Side-chain changes in a minibinder against RsfS

The target was the ribosomal silencing factor RsfS from Chlamydiota: MDPIELINIIAQIIYDKKGFNILALDVKGISSITDYLIIAEGSVERHVKAISNEIIEELKKLKEMPLQVEGRVDADWIVIDYLNVMVHLFKPEMRELYALERLWSEGKIIDLKIKVENQA

The starting design was a 78-residue minibinder: SLRMRLLRTILRIIMYFLRRVLEKLESQPEPSQELIRQAKEALREGTELDNDPDASIEEHEEFIEKFIDFYKLAEKVQ

A model of the two together, with the target as the first chain:
């Protein structure tokens, strides 16, 4: 599947599951292990895990399988690796604990096409 | 402790990144043996840290800073 199309699908799933602070970055030429990052937050571990499960389940219907999922047990930080696209889901305390997103600060922001019709 | 639990999560994810970086380094036509050595050493250190029930917050934080420095170096050279 086209990576940009995949990014928008993932972002929509995160949004529909009430994930927040959703950011997509183009890291081609910056990262050797992926081309695009999606970074988002869930409110608590259970919410982070639920978002990750929804992404995996919905993308499976599209025959998109992750290479690896890291961090699901505790769900403080979950990485879902789709090779050209890497999804990072945090609880807020993880994001505040350490400025790990500095690793990707040079990425170019991607405009996401999220439908927001039902959110007044 | 919540802080130690979060640091262990960070450690395990960092080790995944190190494995991905190592695979990429080893796949280069002319691989940097020094960067490969550093990646392998970092993986060994991370594994020892993860398996040590007495490992401190400071030891985790020191490893994380070392990883960030290595990752930025490895991405620049590649």

The site on the target combined strand residues, including Trp77, Val79 and Asp81, with helix residues such as Met94 and Leu103 and a loop running through Ser31, Ser32 and Ile33. The binder faced it with helices 1 and 3. All structures and binding outcomes described here came from computation rather than measurement.

Mutant 1. K72I, applied to the starting design, yielded a binder predicted to be tighter. In helix 3, Lys72 had only grazed the target's Leu103. Ile72 made no lasting contact, and the binder's Thr9 stopped packing against target Asp76, so the contacts did not explain the gain. This mutant became the running best.

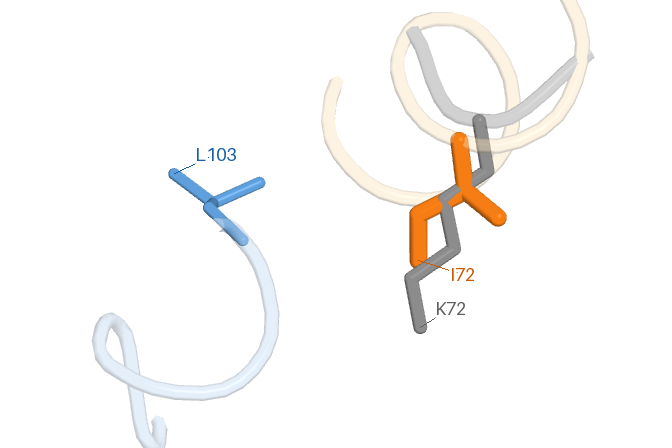
K72I near target Leu103, with the old side chain in gray, the new one in orange and the target in blue. Only one of the repeated predictions is pictured each time, with dashes for its possible hydrogen bonds; a bond that most other predictions lack is treated as absent in the text.

Mutant 2. In the E75L+Q78K variant, the modelled association with the target was weaker than in the running best. Glu75 in helix 3 had rested against the target's Ser31 and Ser32, hydrogen bonding to both the backbone and side chain of Ser32. Leucine, whose side chain cannot form such bonds, kept only the packing on Ser31. The binder's loop residue Gln78 had no regular partner, and Lys78 merely brushed target Gly29. The lost hydrogen bonds were the likelier cause, although the mutations were not separated. Both were dropped.

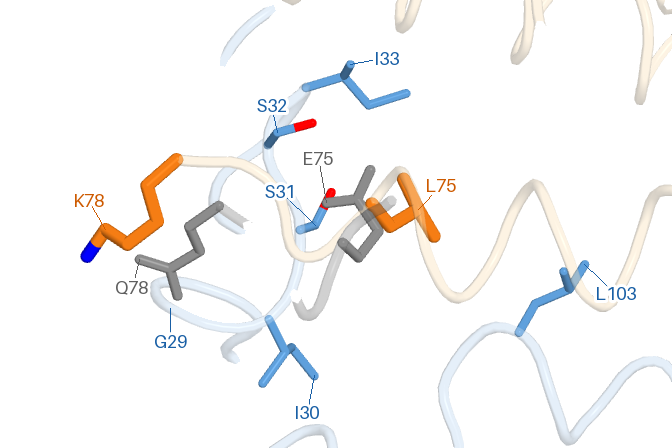
E75L+Q78K beside target residues Gly29 to Ile33 and Leu103.

Mutant 3. For the binder in complex with the target, T9Y was computed to be a strongly affinity-reducing change. Thr9 in helix 1 had hydrogen bonded to the target's Asp76 and packed against its Met94. With tyrosine there, the binder could not be placed reliably on the target. A large ring probably did not fit a space suited to a small polar side chain, and Thr9 stayed.

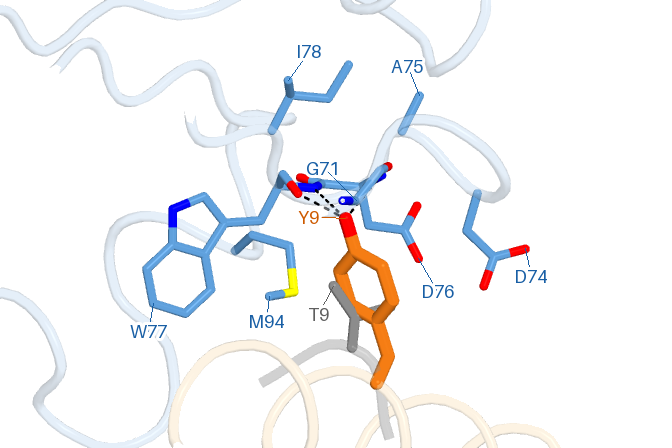
T9Y among target residues including Asp76, Trp77 and Met94.

Mutant 4. The V21L mutation left predicted affinity about where it was. Val21 in helix 1 had lain just within reach of the target's Ile33. The longer leucine also reached target Ser32, but both contacts were glancing, which suggested that the extra carbon buried little surface. The running best kept valine.

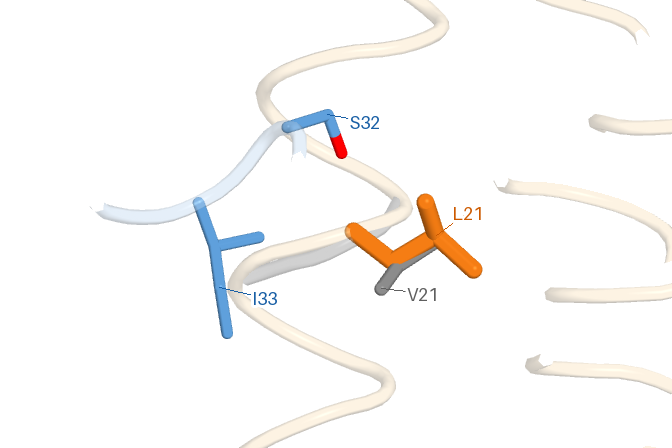
V21L next to target Ser32 and Ile33.

Mutant 5. The computed verdict on E61M was that binding worsened. Neither glutamate nor methionine at this helix 3 position held a consistent contact with the target, so the interface offered no direct explanation. The mutation was not kept.

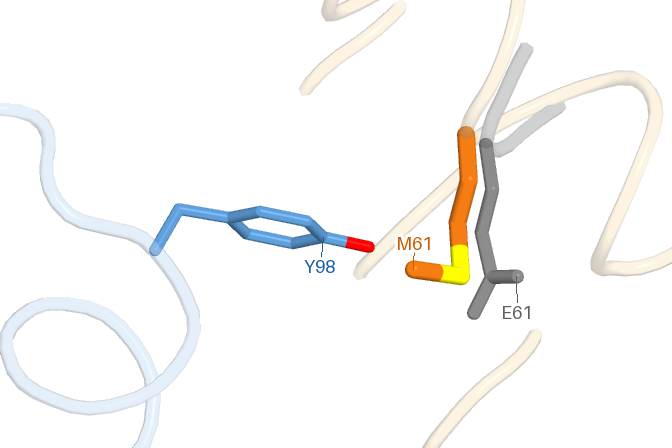
E61M shown with target Tyr98.

Mutant 6. R20Y yielded a binder expected to be far looser. Arg20 in helix 1 had formed a salt bridge with the target's Asp81, donated a hydrogen bond to the backbone of its Ile33, and packed against Ile33 and Leu67. The mutant gave no dependable binding geometry. Tyrosine lacks both the positive charge and the flexible reach of arginine, and presumably could not span these partners. Arg20 was retained.

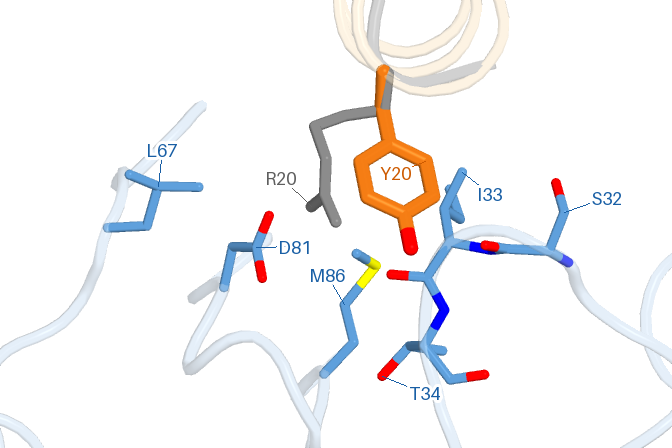
R20Y laid onto the earlier design's pose, with target residues including Ile33, Leu67 and Asp81.

Mutant 7. In the R19K variant, predicted binding was about as strong as in the running best. Arg19 in helix 1 had made only faint contact with the target's Glu70. Lysine lost that contact, while the binder's Ile72 came to rest on target Arg102. Exchanging one positive side chain for another at the margin of the interface appeared to matter little, and the running best was unchanged.

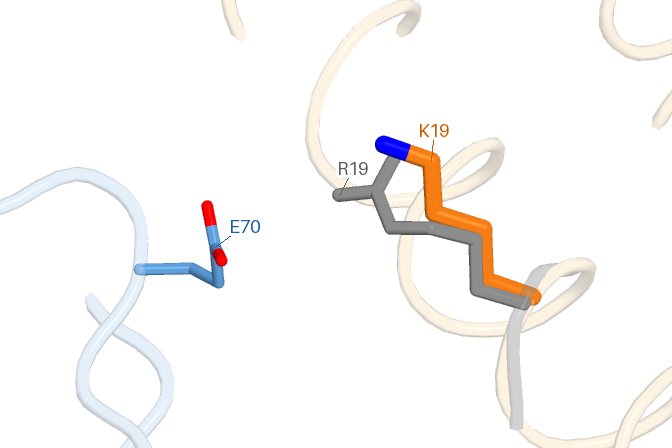
R19K shown with target Glu70.

Mutant 8. In the modelled complex, K24R was an essentially affinity-neutral change. Lys24 in helix 1 had packed against the target's Ser32, and arginine did the same. Both side chains are long and positive, and the guanidinium group found no new partner, which probably accounted for the similar result. The mutation was not carried forward.

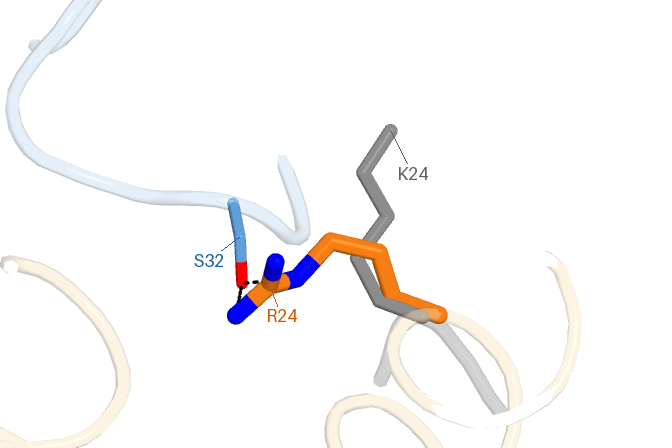
K24R beside target Ser32.

Mutant 9. The K24E+E75R mutations severely compromised predicted affinity. The binder's Lys24 and Glu75 had met the target's Ser32 from helices 1 and 3, with Glu75 supplying the hydrogen bonds. With both charges reversed, no trustworthy arrangement of the complex emerged. An arginine side chain cannot replace a carboxylate as a hydrogen bond acceptor, an explanation consistent with mutant 2, but Glu24 could also have contributed. Neither was kept.

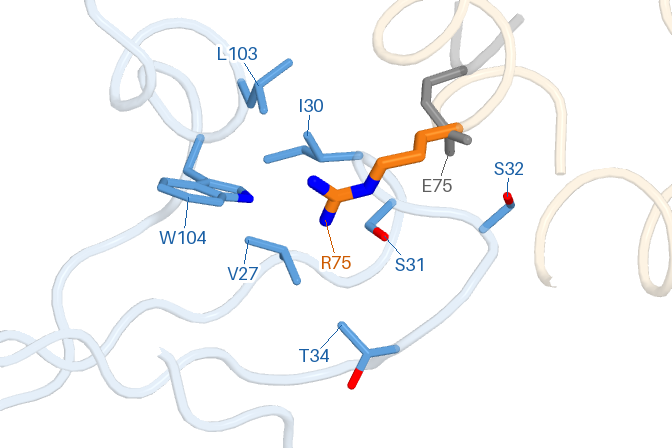
E75R laid onto the earlier design's pose, with target residues including Ser31, Ser32 and Leu103.

Mutant 10. For I10D+Y16R, the computed verdict was that binding worsened greatly. In helix 1, Ile10 had packed against the target's Trp77 and Met94, while Tyr16 had lain across target Gln68, Glu70 and Asp81 and hydrogen bonded to the last. The mutant's position on the target was uncertain. Burying aspartate among nonpolar groups is costly, and arginine lacks the ring and hydroxyl of tyrosine, so either mutation or both could have been responsible. The pair was discarded.

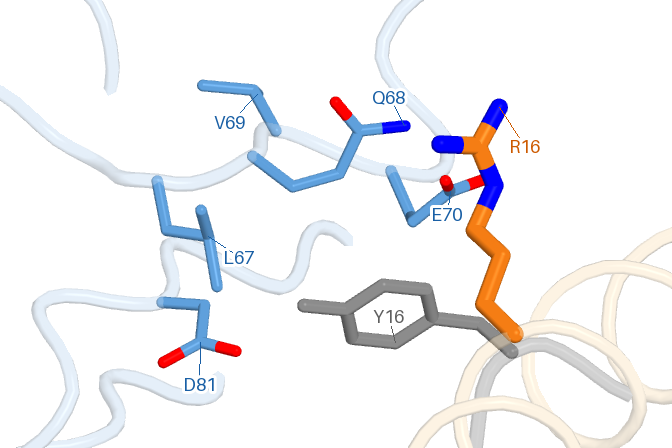
Y16R laid onto the earlier design's pose, with target residues including Gln68, Glu70 and Asp81.

Mutant 11. V21L+K24H, applied to the running best, yielded a binder predicted to be far tighter. Leu21 again skimmed the target's Ser32 and Ile33, and His24 packed against Ser32 as lysine had. The new contacts lay elsewhere, between binder Ile10 and target Tyr98 and between binder Ile72 and target Arg102. Since V21L alone had been neutral, the gain seemed to require His24, by itself or together with Leu21. A compact, largely uncharged ring may have seated against the target loop better than lysine or arginine, though the local contacts did not establish this. Both mutations joined K72I in the running best.

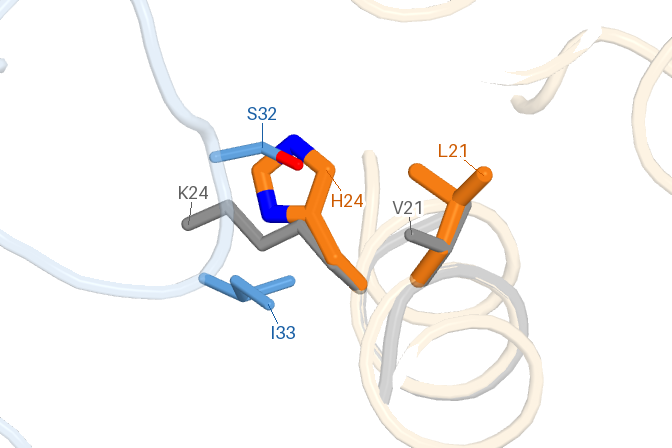
V21L+K24H beside target Ser32 and Ile33.

Mutant 12. In the I13V variant, modelled binding was weaker than in the running best. Ile13 in helix 1 had sat on the target's strand residues Trp77 and Val79, and valine kept both partners. Being one carbon smaller, it probably filled this hydrophobic patch less completely, since touching the same residues need not mean packing equally well. Ile13 remained.

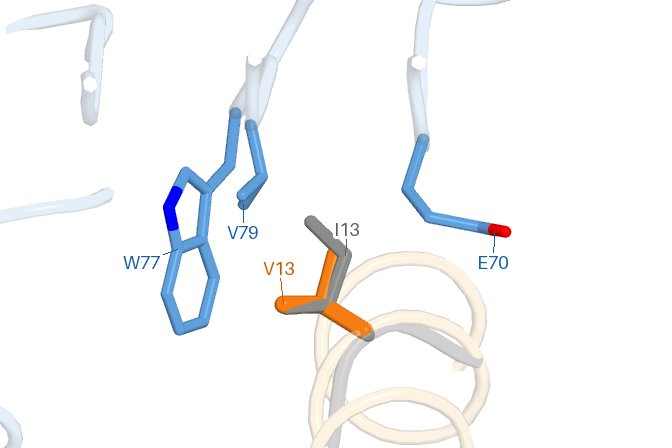
I13V with target Glu70, Trp77 and Val79.

Mutant 13. For the binder in complex with the target, R5K+I72V was predicted to be an affinity-reducing change. Lys5 in helix 1 preserved the arginine's salt bridges to the target's Glu45 and Asp76 and its packing on Asp74, and no longer lay close to the like charge of target Lys91. In helix 3, Val72 scarcely reached target Arg102, against which isoleucine had packed, although binder Ile68 gained contact with target Leu100. The loss could have reflected thinner packing at position 72, the missing guanidinium at position 5, or both. Neither mutation was adopted.

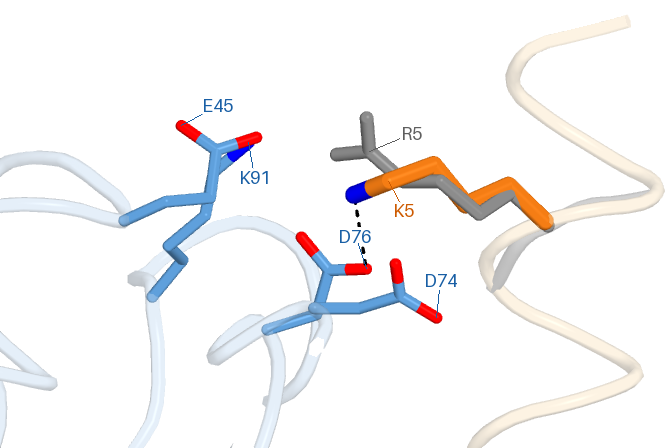
R5K among target Glu45, Asp74, Asp76 and Lys91.

Mutant 14. The R20I mutation compromised computed affinity for the target. Isoleucine still packed against the target's Ile33, but gave up the hydrogen bond to its backbone, the contact with Leu67 and the salt bridge to Asp81. The binder's Tyr71 gained a hydrogen bond to target Ser31 and packing on Ile33, evidently without making up the difference. Together with R20Y, this suggested that hydrophobic bulk could not replace the polar bonds of Arg20, which again stayed.

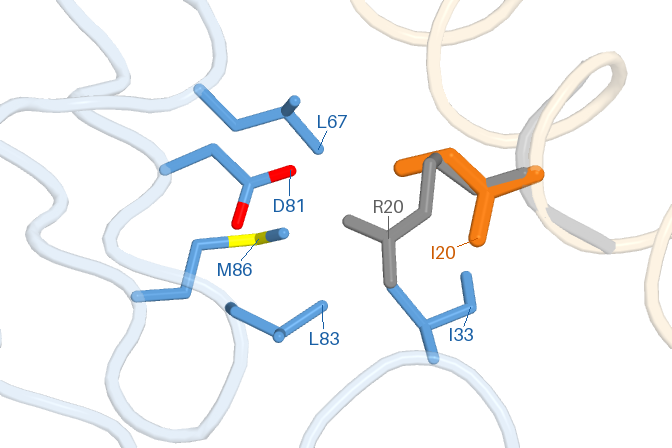
R20I with target residues including Ile33, Leu67 and Asp81.

Mutant 15. The verdict on L2Y was that predicted binding improved. Near the start of helix 1, Leu2 had hardly touched the target's Lys91, whereas tyrosine formed a hydrogen bond with it. The longer, hydroxyl-tipped side chain plausibly suited this polar edge of the site well enough to outweigh the loss of packing between binder Leu6 and target Leu97. L2Y was added to the running best.

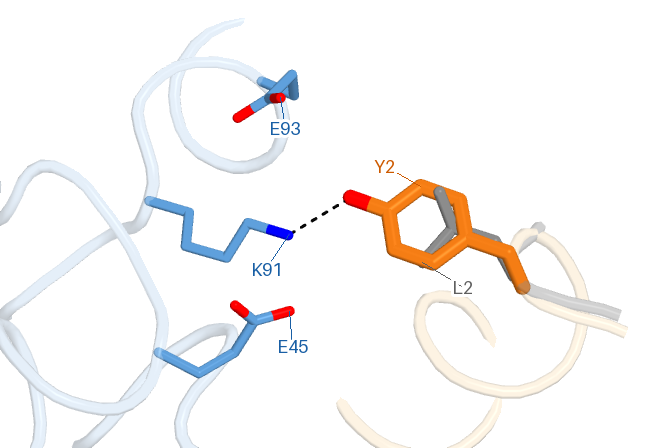
L2Y near target Glu45, Lys91 and Glu93.

Mutant 16. T9Y, applied to this updated binder, yielded a far looser predicted complex. Thr9 had packed against the target's Trp77 and Met94. This time the tyrosine could be placed, and it hydrogen bonded to the backbone of target Gly71, Ala75, Asp76 and Trp77, packing against these and Asp74. However, the Met94 contact disappeared. The binder's Arg5 also traded its salt bridge with target Glu45 for one with Asp74, ceased packing on Asp74 and moved clear of Lys91. As in mutant 3, the ring was probably too large, so its many contacts may have reflected crowding. Thr9 was kept.

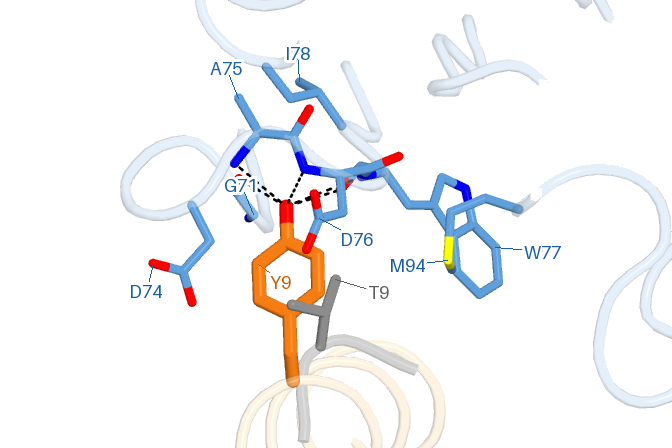
T9Y with target residues including Gly71, Ala75, Asp76, Trp77 and Met94.

The best design overall was mutant 15, which carried L2Y+V21L+K24H+K72I and was predicted to bind far better than the start, with a confidently modelled interface. Its sequence was: SYRMRLLRTILRIIMYFLRRLLEHLESQPEPSQELIRQAKEALREGTELDNDPDASIEEHEEFIEKFIDFYILAEKVQ

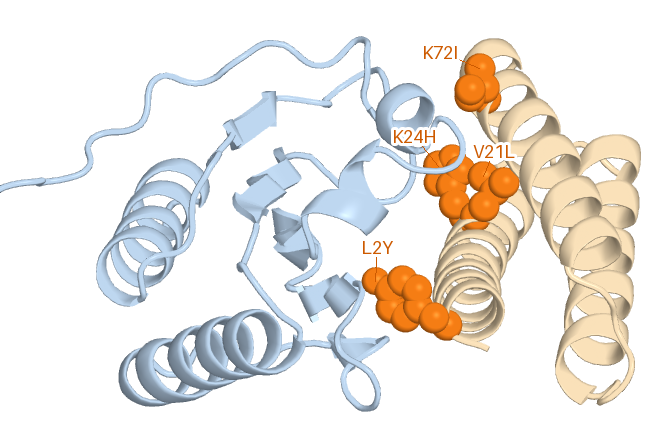
The whole final complex, with the target in pale blue, the binder in pale orange and the side chains that differ from the start as orange spheres.

Taken together, the predictions favored a binder whose helix 1 laid a closely fitted, mostly nonpolar face on the target's Trp77, Val79 and Met94. Binder Leu6, Thr9, Ile10, Ile13 and Phe17 formed that face, although Leu6 and Phe17 were never varied and Ile10 changed only as part of a pair. Size appeared to matter in both directions, with the small threonine preferred to tyrosine at position 9 and the fuller isoleucine preferred to valine at 13.

Around this core, the models favored matched polar groups. Binder Arg20 linked the target's Asp81 to the backbone of its Ile33, and binder Tyr16 also bonded to Asp81. At one end of the site, binder Arg5 paired with target Glu45 and Asp76, and Tyr2 reached target Lys91. At the other, the target's Ser32 loop was best served by His24 in the company of Leu21, with Glu75 accepting hydrogen bonds. Helix 3 also placed Ile72 against target Arg102, and in the final model its Glu61 hydrogen bonded to target Tyr98, a possible reason to retain glutamate there.

The predictions disfavored a bulky ring at binder position 9, a shorter side chain at 13, aromatic or aliphatic replacements for Arg20, and methionine at 61. On the less certain evidence of paired mutations, they also argued against placing a charge at position 10 or removing the carboxylate at 75.